Mutations in a minibinder against a cyanobacterial DUF4351 protein

The site on this target, a DUF4351 domain-containing protein from Cyanophyceae, poses a problem of mixed chemistry. Its largely helical surface sets hydrocarbon side chains beside amides and charged groups, so a binder must cover the former without stranding the latter away from water. All structures and binding effects here are inferred by computation, and none is measured.

Target sequence: MAKTLISRDLLQHWLNENVRHAHERGVETGKRQGFKDGQQAGAAFVLQILLEQRLGVLDADLHRWIAELSLSQLCALAVHLPQVTTPADLYAWLKQA

Starting binder, with 63 residues in three helices: SRPFYRALSLKLQAYQGTDSREEKIRNAREALDIIDREIEAGKPSPEVGGKYGAFQILLAAAL

Structure prediction before any mutation:
């Protein structure tokens, strides 16, 4: 079977299992639960995975900085990913955002 | 931890595989539509929010 034919359902199932872990970490540090907190945490979780696919393991400061971005900042960085080829590119974006 | 995130990164890469840009956009939009219906059914939760944010990022990265 071609992976592309089943990828959406499998991806959503995988995200269901794994986004909960990212949300639980957000709840442990946050004081408020809700759809919006989960939304930011899930977005940060996936964006960190995409960044690590491109750059390798992010250092702790970068990881924390990404985890604290707003949803709109996370989306803007996701659009910018084609221009992020080194950790310096990521630092440059974060400093101007 | 880092080993946990590394394993998740490999799984995400495998699921997204060789999908074309257009397929990634279509898949992310369809997932968001399904979740919109879950919200309209009165089921917003932190977990539903997390899935929504995840697919928003996947859509943004594919654009």

Each mutant is built from and compared with the baseline, the best design so far. Mutated residues always belong to the binder, and the partners they touch belong to the target.

The first mutant has tyrosine in place of Phe4, which rests on target His21 from helix 1, and serine in place of Ile34, which grazes Arg8 and Gln12 from helix 2. Predicted binding is essentially unchanged, and the starting design remains the baseline. Neither new residue holds a steady contact, suggesting that the old contacts contribute little.

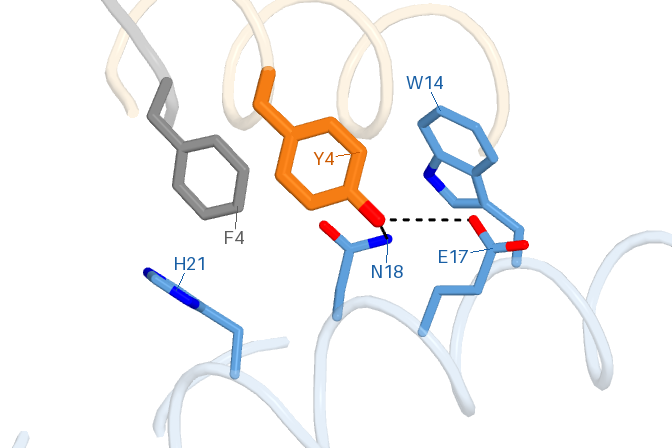
Tyrosine in place of Phe4 near target Trp14, Asn18 and His21, with the old side chain gray, the new one orange and target residues blue. Throughout, dashed lines are the polar contacts of just the one model drawn; the text counts only contacts that most of the models share.

The next mutant combines alanine in place of Asp19, glutamine in place of Ile39 and arginine in place of Leu58. The original residues respectively hydrogen-bond to target Ser7, lie against Phe35 and contact Val46. The result is a large predicted loss. No reliable pose emerges. Putting polar groups at two hydrophobic contacts is a plausible cause, although the removed hydrogen bond may also matter.

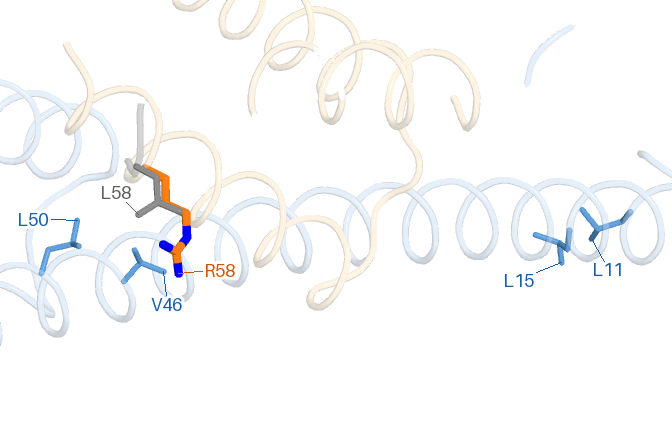
Arginine in place of Leu58, with target Leu11, Leu15, Val46 and Leu50.

Arginine in place of Glu23 is paired with glutamine in place of Gly49. Glu23 only brushes target Thr4, while Gly49, in helix 3, lightly touches Phe35, Gly38 and Gln39. Predicted affinity falls. Arg23 finds no lasting partner, whereas Gln49 meets Gly38 and Gln39 and hydrogen-bonds to the Gly38 backbone. Several other contacts disappear, including binder Ile39 with target Phe35, so the added bulk may disturb the neighboring fit.

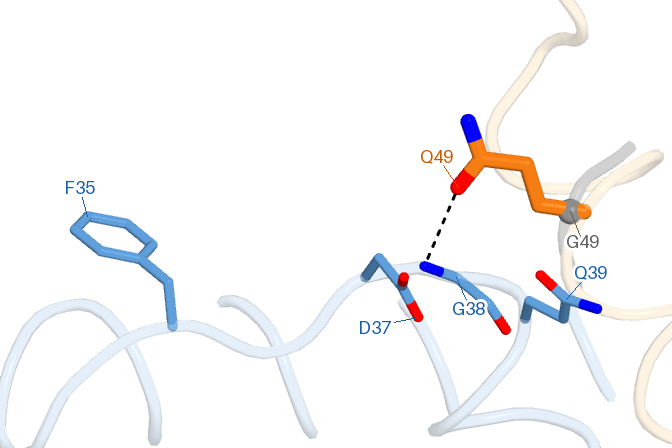
Glutamine in place of Gly49, with target Phe35, Gly38 and Gln39.

Phenylalanine in place of Lys51 alters a helix 3 residue that lies against target Asn16 and hydrogen-bonds to it. Predicted binding is improved, and this mutant becomes the baseline. The ring settles on Leu15 and the pose shifts: binder Gln13 and Glu47 reach target Arg8 and Val19, while binder Tyr5 and Leu8 give up some contacts. Covering a leucine with a nonpolar ring is probably worth more than an exposed hydrogen bond that competes with water.

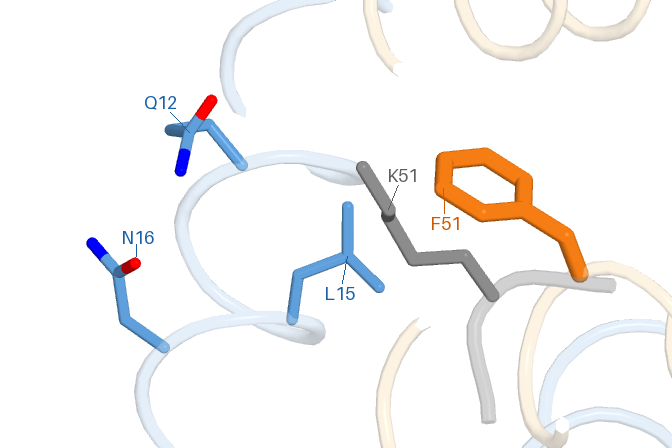
Phenylalanine in place of Lys51, with target Gln12, Leu15 and Asn16.

Another mutant carries lysine in place of both Leu12, which contacts target Ile6 and Leu11, and Tyr52, which lies on Phe35. The pair is predicted to be harmful. Lys12 has no steady partner, Lys52 only skims Phe35 and Gln39, and the pose moves, undoing the contacts just gained by binder Gln13 and Glu47. Flexible, charged side chains seem poor covers for these hydrophobic patches.

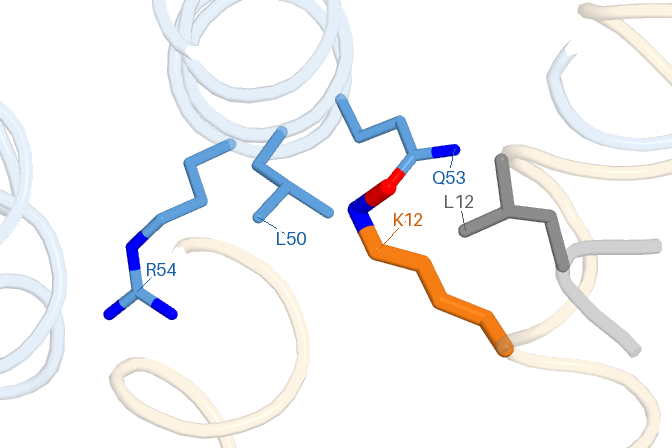
Lysine in place of Leu12, with target Leu50, Gln53 and Arg54.

Serine in place of Ala54 accompanies arginine in place of Gln56. In the baseline, Ala54 sits against target Val46 and Gln56 hydrogen-bonds to Gln39. Predicted binding is reduced. Ser54 keeps the Val46 contact and adds a hydrogen bond to the Gly42 backbone, while Arg56 trades the Gln39 bond for contact with Leu71. The lost bond or the cost of drawing polar groups out of water could account for the result.

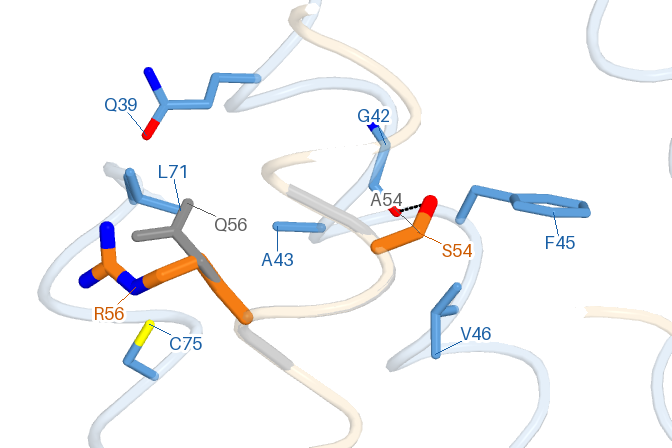
Serine in place of Ala54 and arginine in place of Gln56, with target Gln39, Gly42, Val46 and Leu71.

A triple mutant has tyrosine in place of Leu12, alanine in place of Gln13 and arginine in place of Gly53. Leu12 contacts target Ile6 and Leu11, Gln13 contacts Arg8, and Gly53 just reaches Gln39, Gly42 and Ala43. Predicted affinity falls sharply. Tyr12 merely brushes Phe45 and Ile49, and Ala13 holds no contact. Arg53 hydrogen-bonds to Gln39 and meets Ala43 and Leu71, but the pose shifts and binder Tyr52 leaves target Phe35. The arginine may wedge the helices apart, though its effect is not isolated.

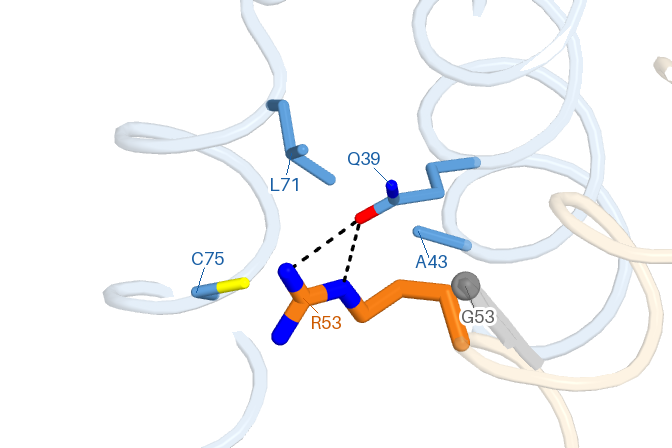
Arginine in place of Gly53, with target Gln39, Ala43 and Leu71.

Serine in place of Pro46 changes the start of helix 3, where the proline rests on target His23 and Gly34. This mutation is predicted to be harmless, and the baseline is retained. Serine makes only glancing contacts with the same region, so close packing by the proline ring appears dispensable.

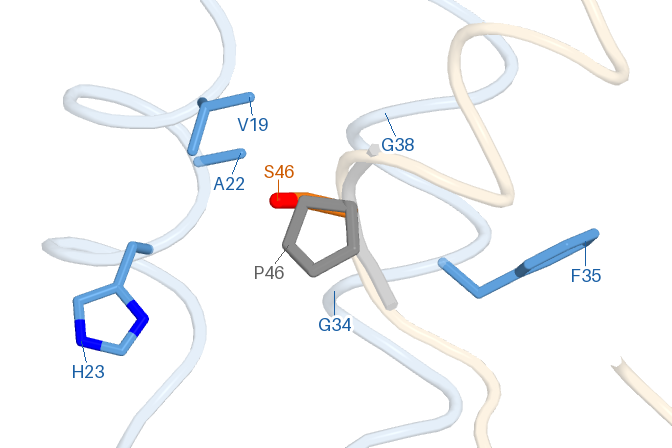
Serine in place of Pro46, with target Val19, His23, Gly34 and Phe35.

Leucine in place of Gly53 puts a branched hydrocarbon at the position lightly touching target Gln39, Gly42 and Ala43. A large predicted loss follows. The model finds no dependable pose from this single change. The light contact of glycine probably reflects its lack of a side chain, with the helices too close to admit leucine.

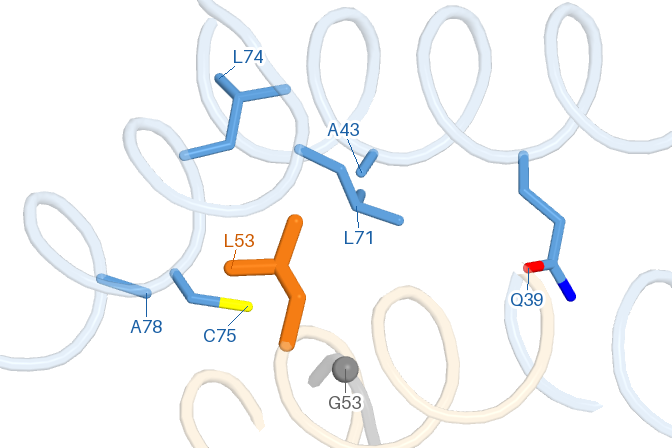
Leucine in place of Gly53, with target Gln39, Ala43, Leu71 and Leu74.

The next combination is aspartate in place of Ser9, isoleucine in place of Gln13 and proline in place of Glu47. Ser9 grazes target Leu11, Gln13 contacts Arg8, and Glu47 contacts Val19. This mutant is superior by the score and becomes the baseline, carrying all three mutations forward. None of the new residues touches the target steadily. A backbone hydrogen bond appears between binder Gly49 and target Gln39, while binder Leu12 leaves target Leu11, but the contacts do not clearly explain the predicted gain.

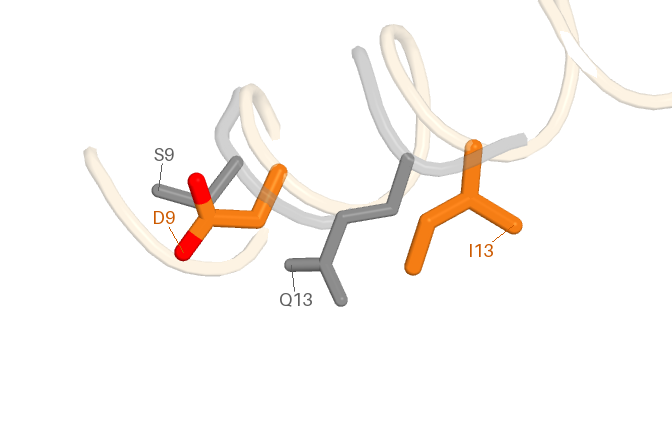
Isoleucine in place of Gln13 and aspartate in place of Ser9, with no target residue near enough to draw.

Serine in place of Asp9 reverses one of those mutations, at a position with no steady partner. Predicted binding is reduced, so aspartate stays. Serine also lacks a partner, and the backbone hydrogen bond between binder Gly50 and target Gly38 is lost. The aspartate thus appears useful in itself, perhaps through longer-range attraction to a positive target residue such as Arg8.

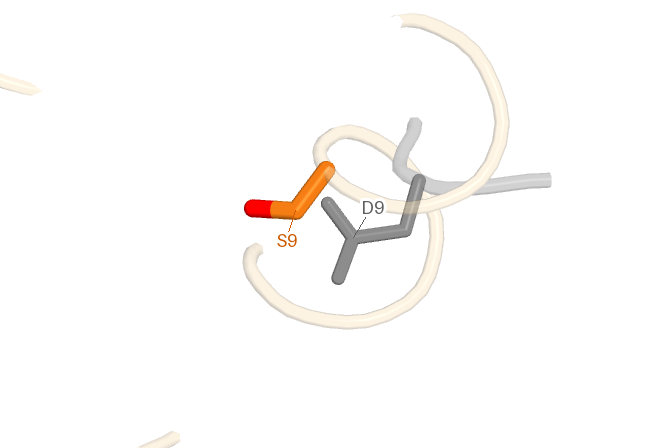
Serine in place of Asp9, with no target residue within drawing range.

Threonine in place of Gly53 brings a small polar side chain to the spot bordering target Gln39, Gly42 and Ala43. It is predicted to be very harmful. Thr53 contacts Ala43 and hydrogen-bonds to Gln39, but binder Gly49 and Gln56 lose their own bonds to Gln39, and binder Ile57 loses target Leu74. Since polar and nonpolar replacements both fare poorly, lack of room is the likely explanation.

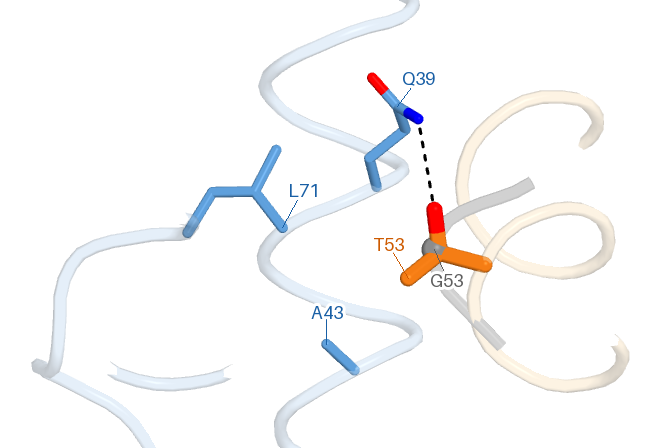
Threonine in place of Gly53, with target Gln39, Ala43 and Leu71.

Histidine in place of Ala54 is combined with tryptophan in place of Ala61. In this baseline both alanines touch the target lightly, the former at Gly42, Ala43 and Val46 and the latter at Leu50, Ala78 and Leu81. Predicted binding is greatly reduced. His54 presses on Val46 and Trp61 on Leu50 and Leu81, yet the backbone bond from binder Gly50 to target Gly38 disappears. Either ring could be propping helix 3 away from the surface.

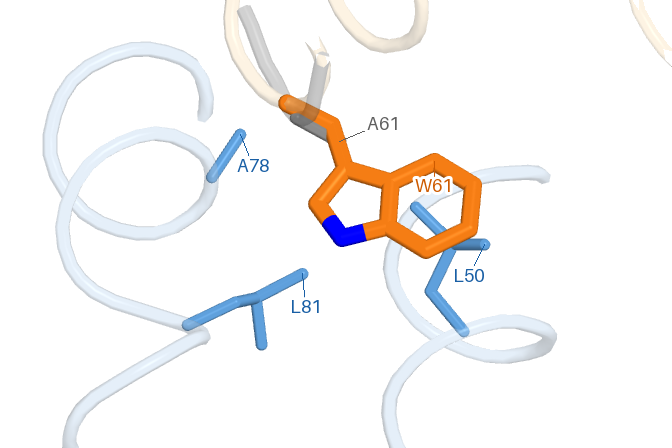
Tryptophan in place of Ala61, with target Leu50, Ala78 and Leu81.

A further mutant has valine in place of Gly49, whose backbone hydrogen-bonds to target Gln39, and methionine in place of Ala61, which skims Leu50, Ala78 and Leu81. Predicted affinity drops steeply. No pose can be assigned with confidence. A branched side chain may obstruct the close backbone approach at position 49, although methionine could share the responsibility.

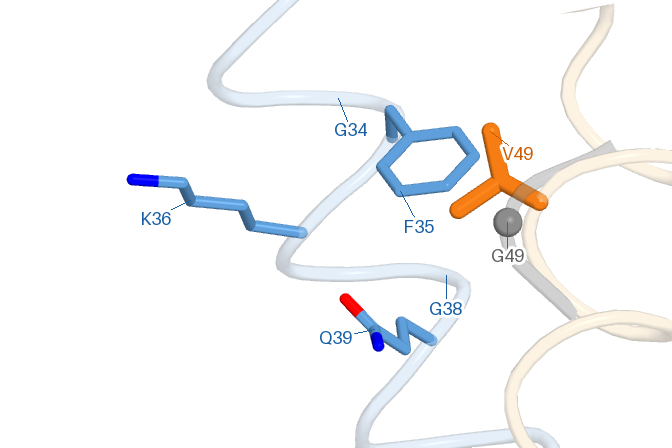
Valine in place of Gly49, with target Phe35, Gly38 and Gln39.

Phenylalanine in place of Tyr52 removes the hydroxyl from a ring lying against target Phe35 and Gln39. Predicted binding is about the same, and the baseline keeps tyrosine. Phe52 retains only the Phe35 contact, which suggests that the ring supplies the useful interaction.

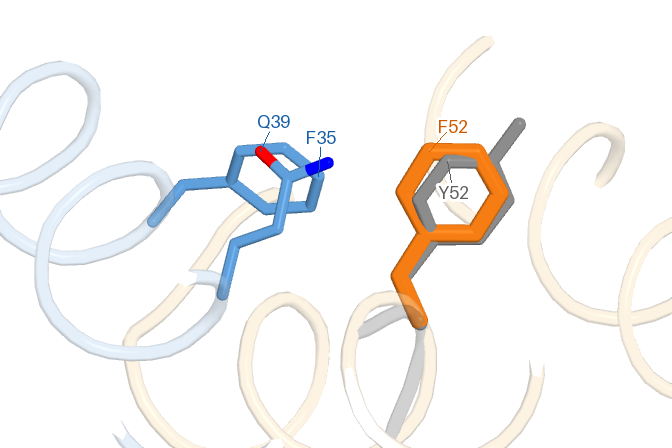
Phenylalanine in place of Tyr52, with target Phe35 and Gln39.

Alanine in place of Gly53 and leucine in place of Ala54 enlarge adjacent residues that together graze target Gln39, Gly42, Ala43 and Val46. The mutant is far inferior by the score. It has no reliable pose, consistent with crowding, but the pairing leaves open whether alanine alone would fit at position 53.

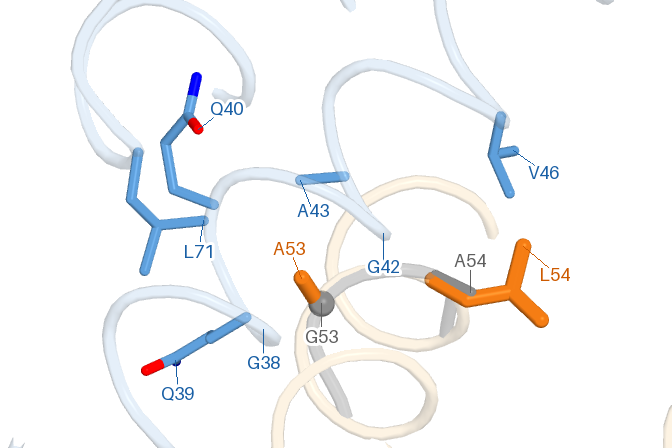
Alanine in place of Gly53 and leucine in place of Ala54, with target Gln39, Gly42, Ala43 and Val46.

The same lightly touching pair is changed again, with leucine in place of Gly53 and isoleucine in place of Ala54, alongside tyrosine in place of Ile57. That isoleucine nestles among target Ala43, Val46, Leu47, Leu74, Cys75 and Ala78. The predicted loss is large. The binder adopts a different pose, in which Ile54 takes over the Ile57 pocket, Leu53 meets Leu71 and Cys75, and Tyr57 moves to Cys75 and Val79. The helix apparently accommodates the bulk by slipping about a turn, so filling the pocket is not sufficient.

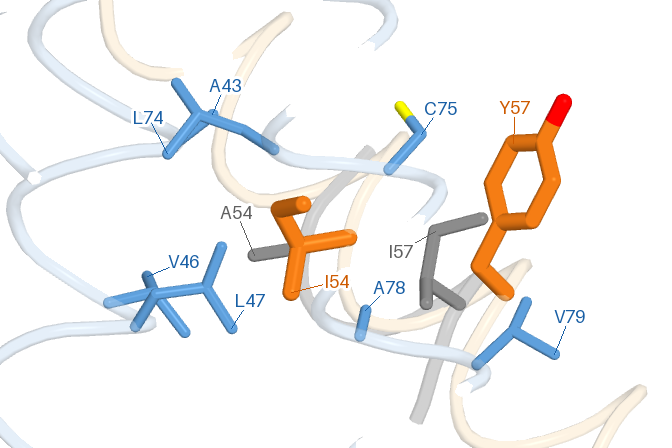
Tyrosine in place of Ile57 and isoleucine in place of Ala54, with target Val46, Leu47, Leu74, Cys75 and Val79.

Glutamate in place of Pro47 restores the original residue at a position now without a steady partner. It comes with phenylalanine in place of Ala60, which brushes target Cys75, Ala78 and Val79. Predicted affinity rises, and both mutations enter the baseline. Glu47 hydrogen-bonds to Gln12, and Phe60 covers Cys75 and Val79. Binder Tyr5 gains hydrogen bonds with target Arg8 and Gln12, while binder Val48 and Gly49 lose their links to target Phe35 and Gln39. The ring probably finds room at the edge of the hydrophobic patch, but the credit cannot be divided between the mutations.

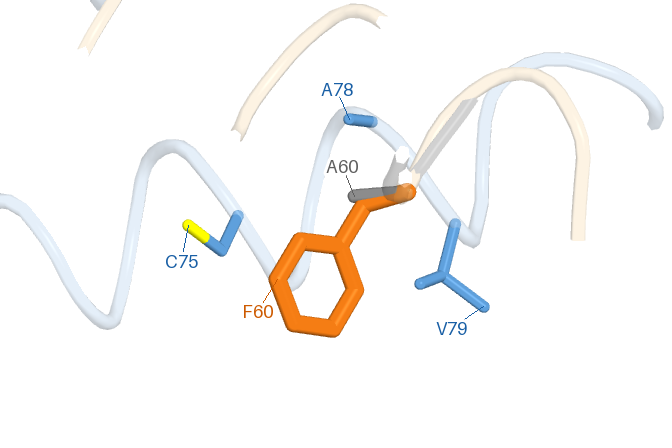
Phenylalanine in place of Ala60, with target Cys75, Ala78 and Val79.

This mutant is the best overall, with a confidently modelled interface and a large predicted gain over the start, from which it differs by Asp9, Ile13, Phe51 and Phe60.

Final sequence: SRPFYRALDLKLIAYQGTDSREEKIRNAREALDIIDREIEAGKPSPEVGGFYGAFQILLFAAL

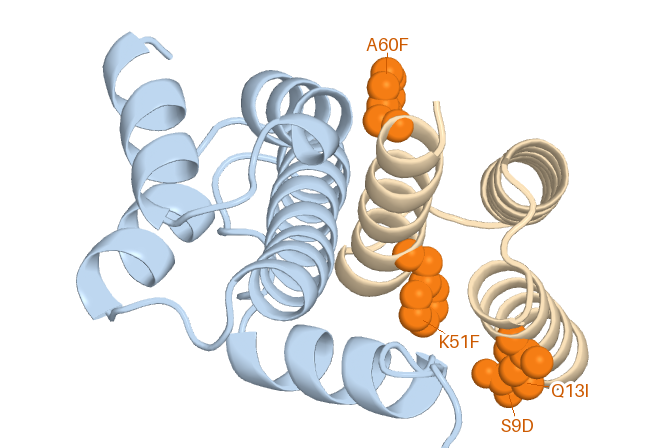
The whole final complex, with the target pale blue, the binder pale orange and side chains that differ from the start as orange spheres.

The predictions favor a binder that lays helix 3 closely against the target and covers the hydrophobic patches along it. Binder Ile57 fills the pocket around target Val46, Leu47 and Leu74, with Leu58 beside it on Val46 and Leu50. Aromatic rings suit binder position 51, over target Leu11 and Leu15, and position 52, where tyrosine or phenylalanine covers target Phe35 together with binder Ile39. The ring at position 60, over target Cys75 and Val79, is also favored, on evidence shared with Glu47.

Polar partners complete the modelled interface. Binder Asp9 forms a salt bridge with target Arg8, binder Tyr5 and Glu47 hydrogen-bond to target Gln12, and binder Gln56 bonds to target Gln39. In helix 1, binder Leu12 and Gln16 also hold the target's N-terminal loop.

The clearest change to avoid is replacing binder Gly53. Combined mutants also argue for keeping Gly49, Ala54 and Ala61 small, and against charged residues at the hydrophobic contacts of positions 12, 52 and 58. Where the helices approach closely, the predictions favor preserving that fit over adding a contact or hydrogen bond.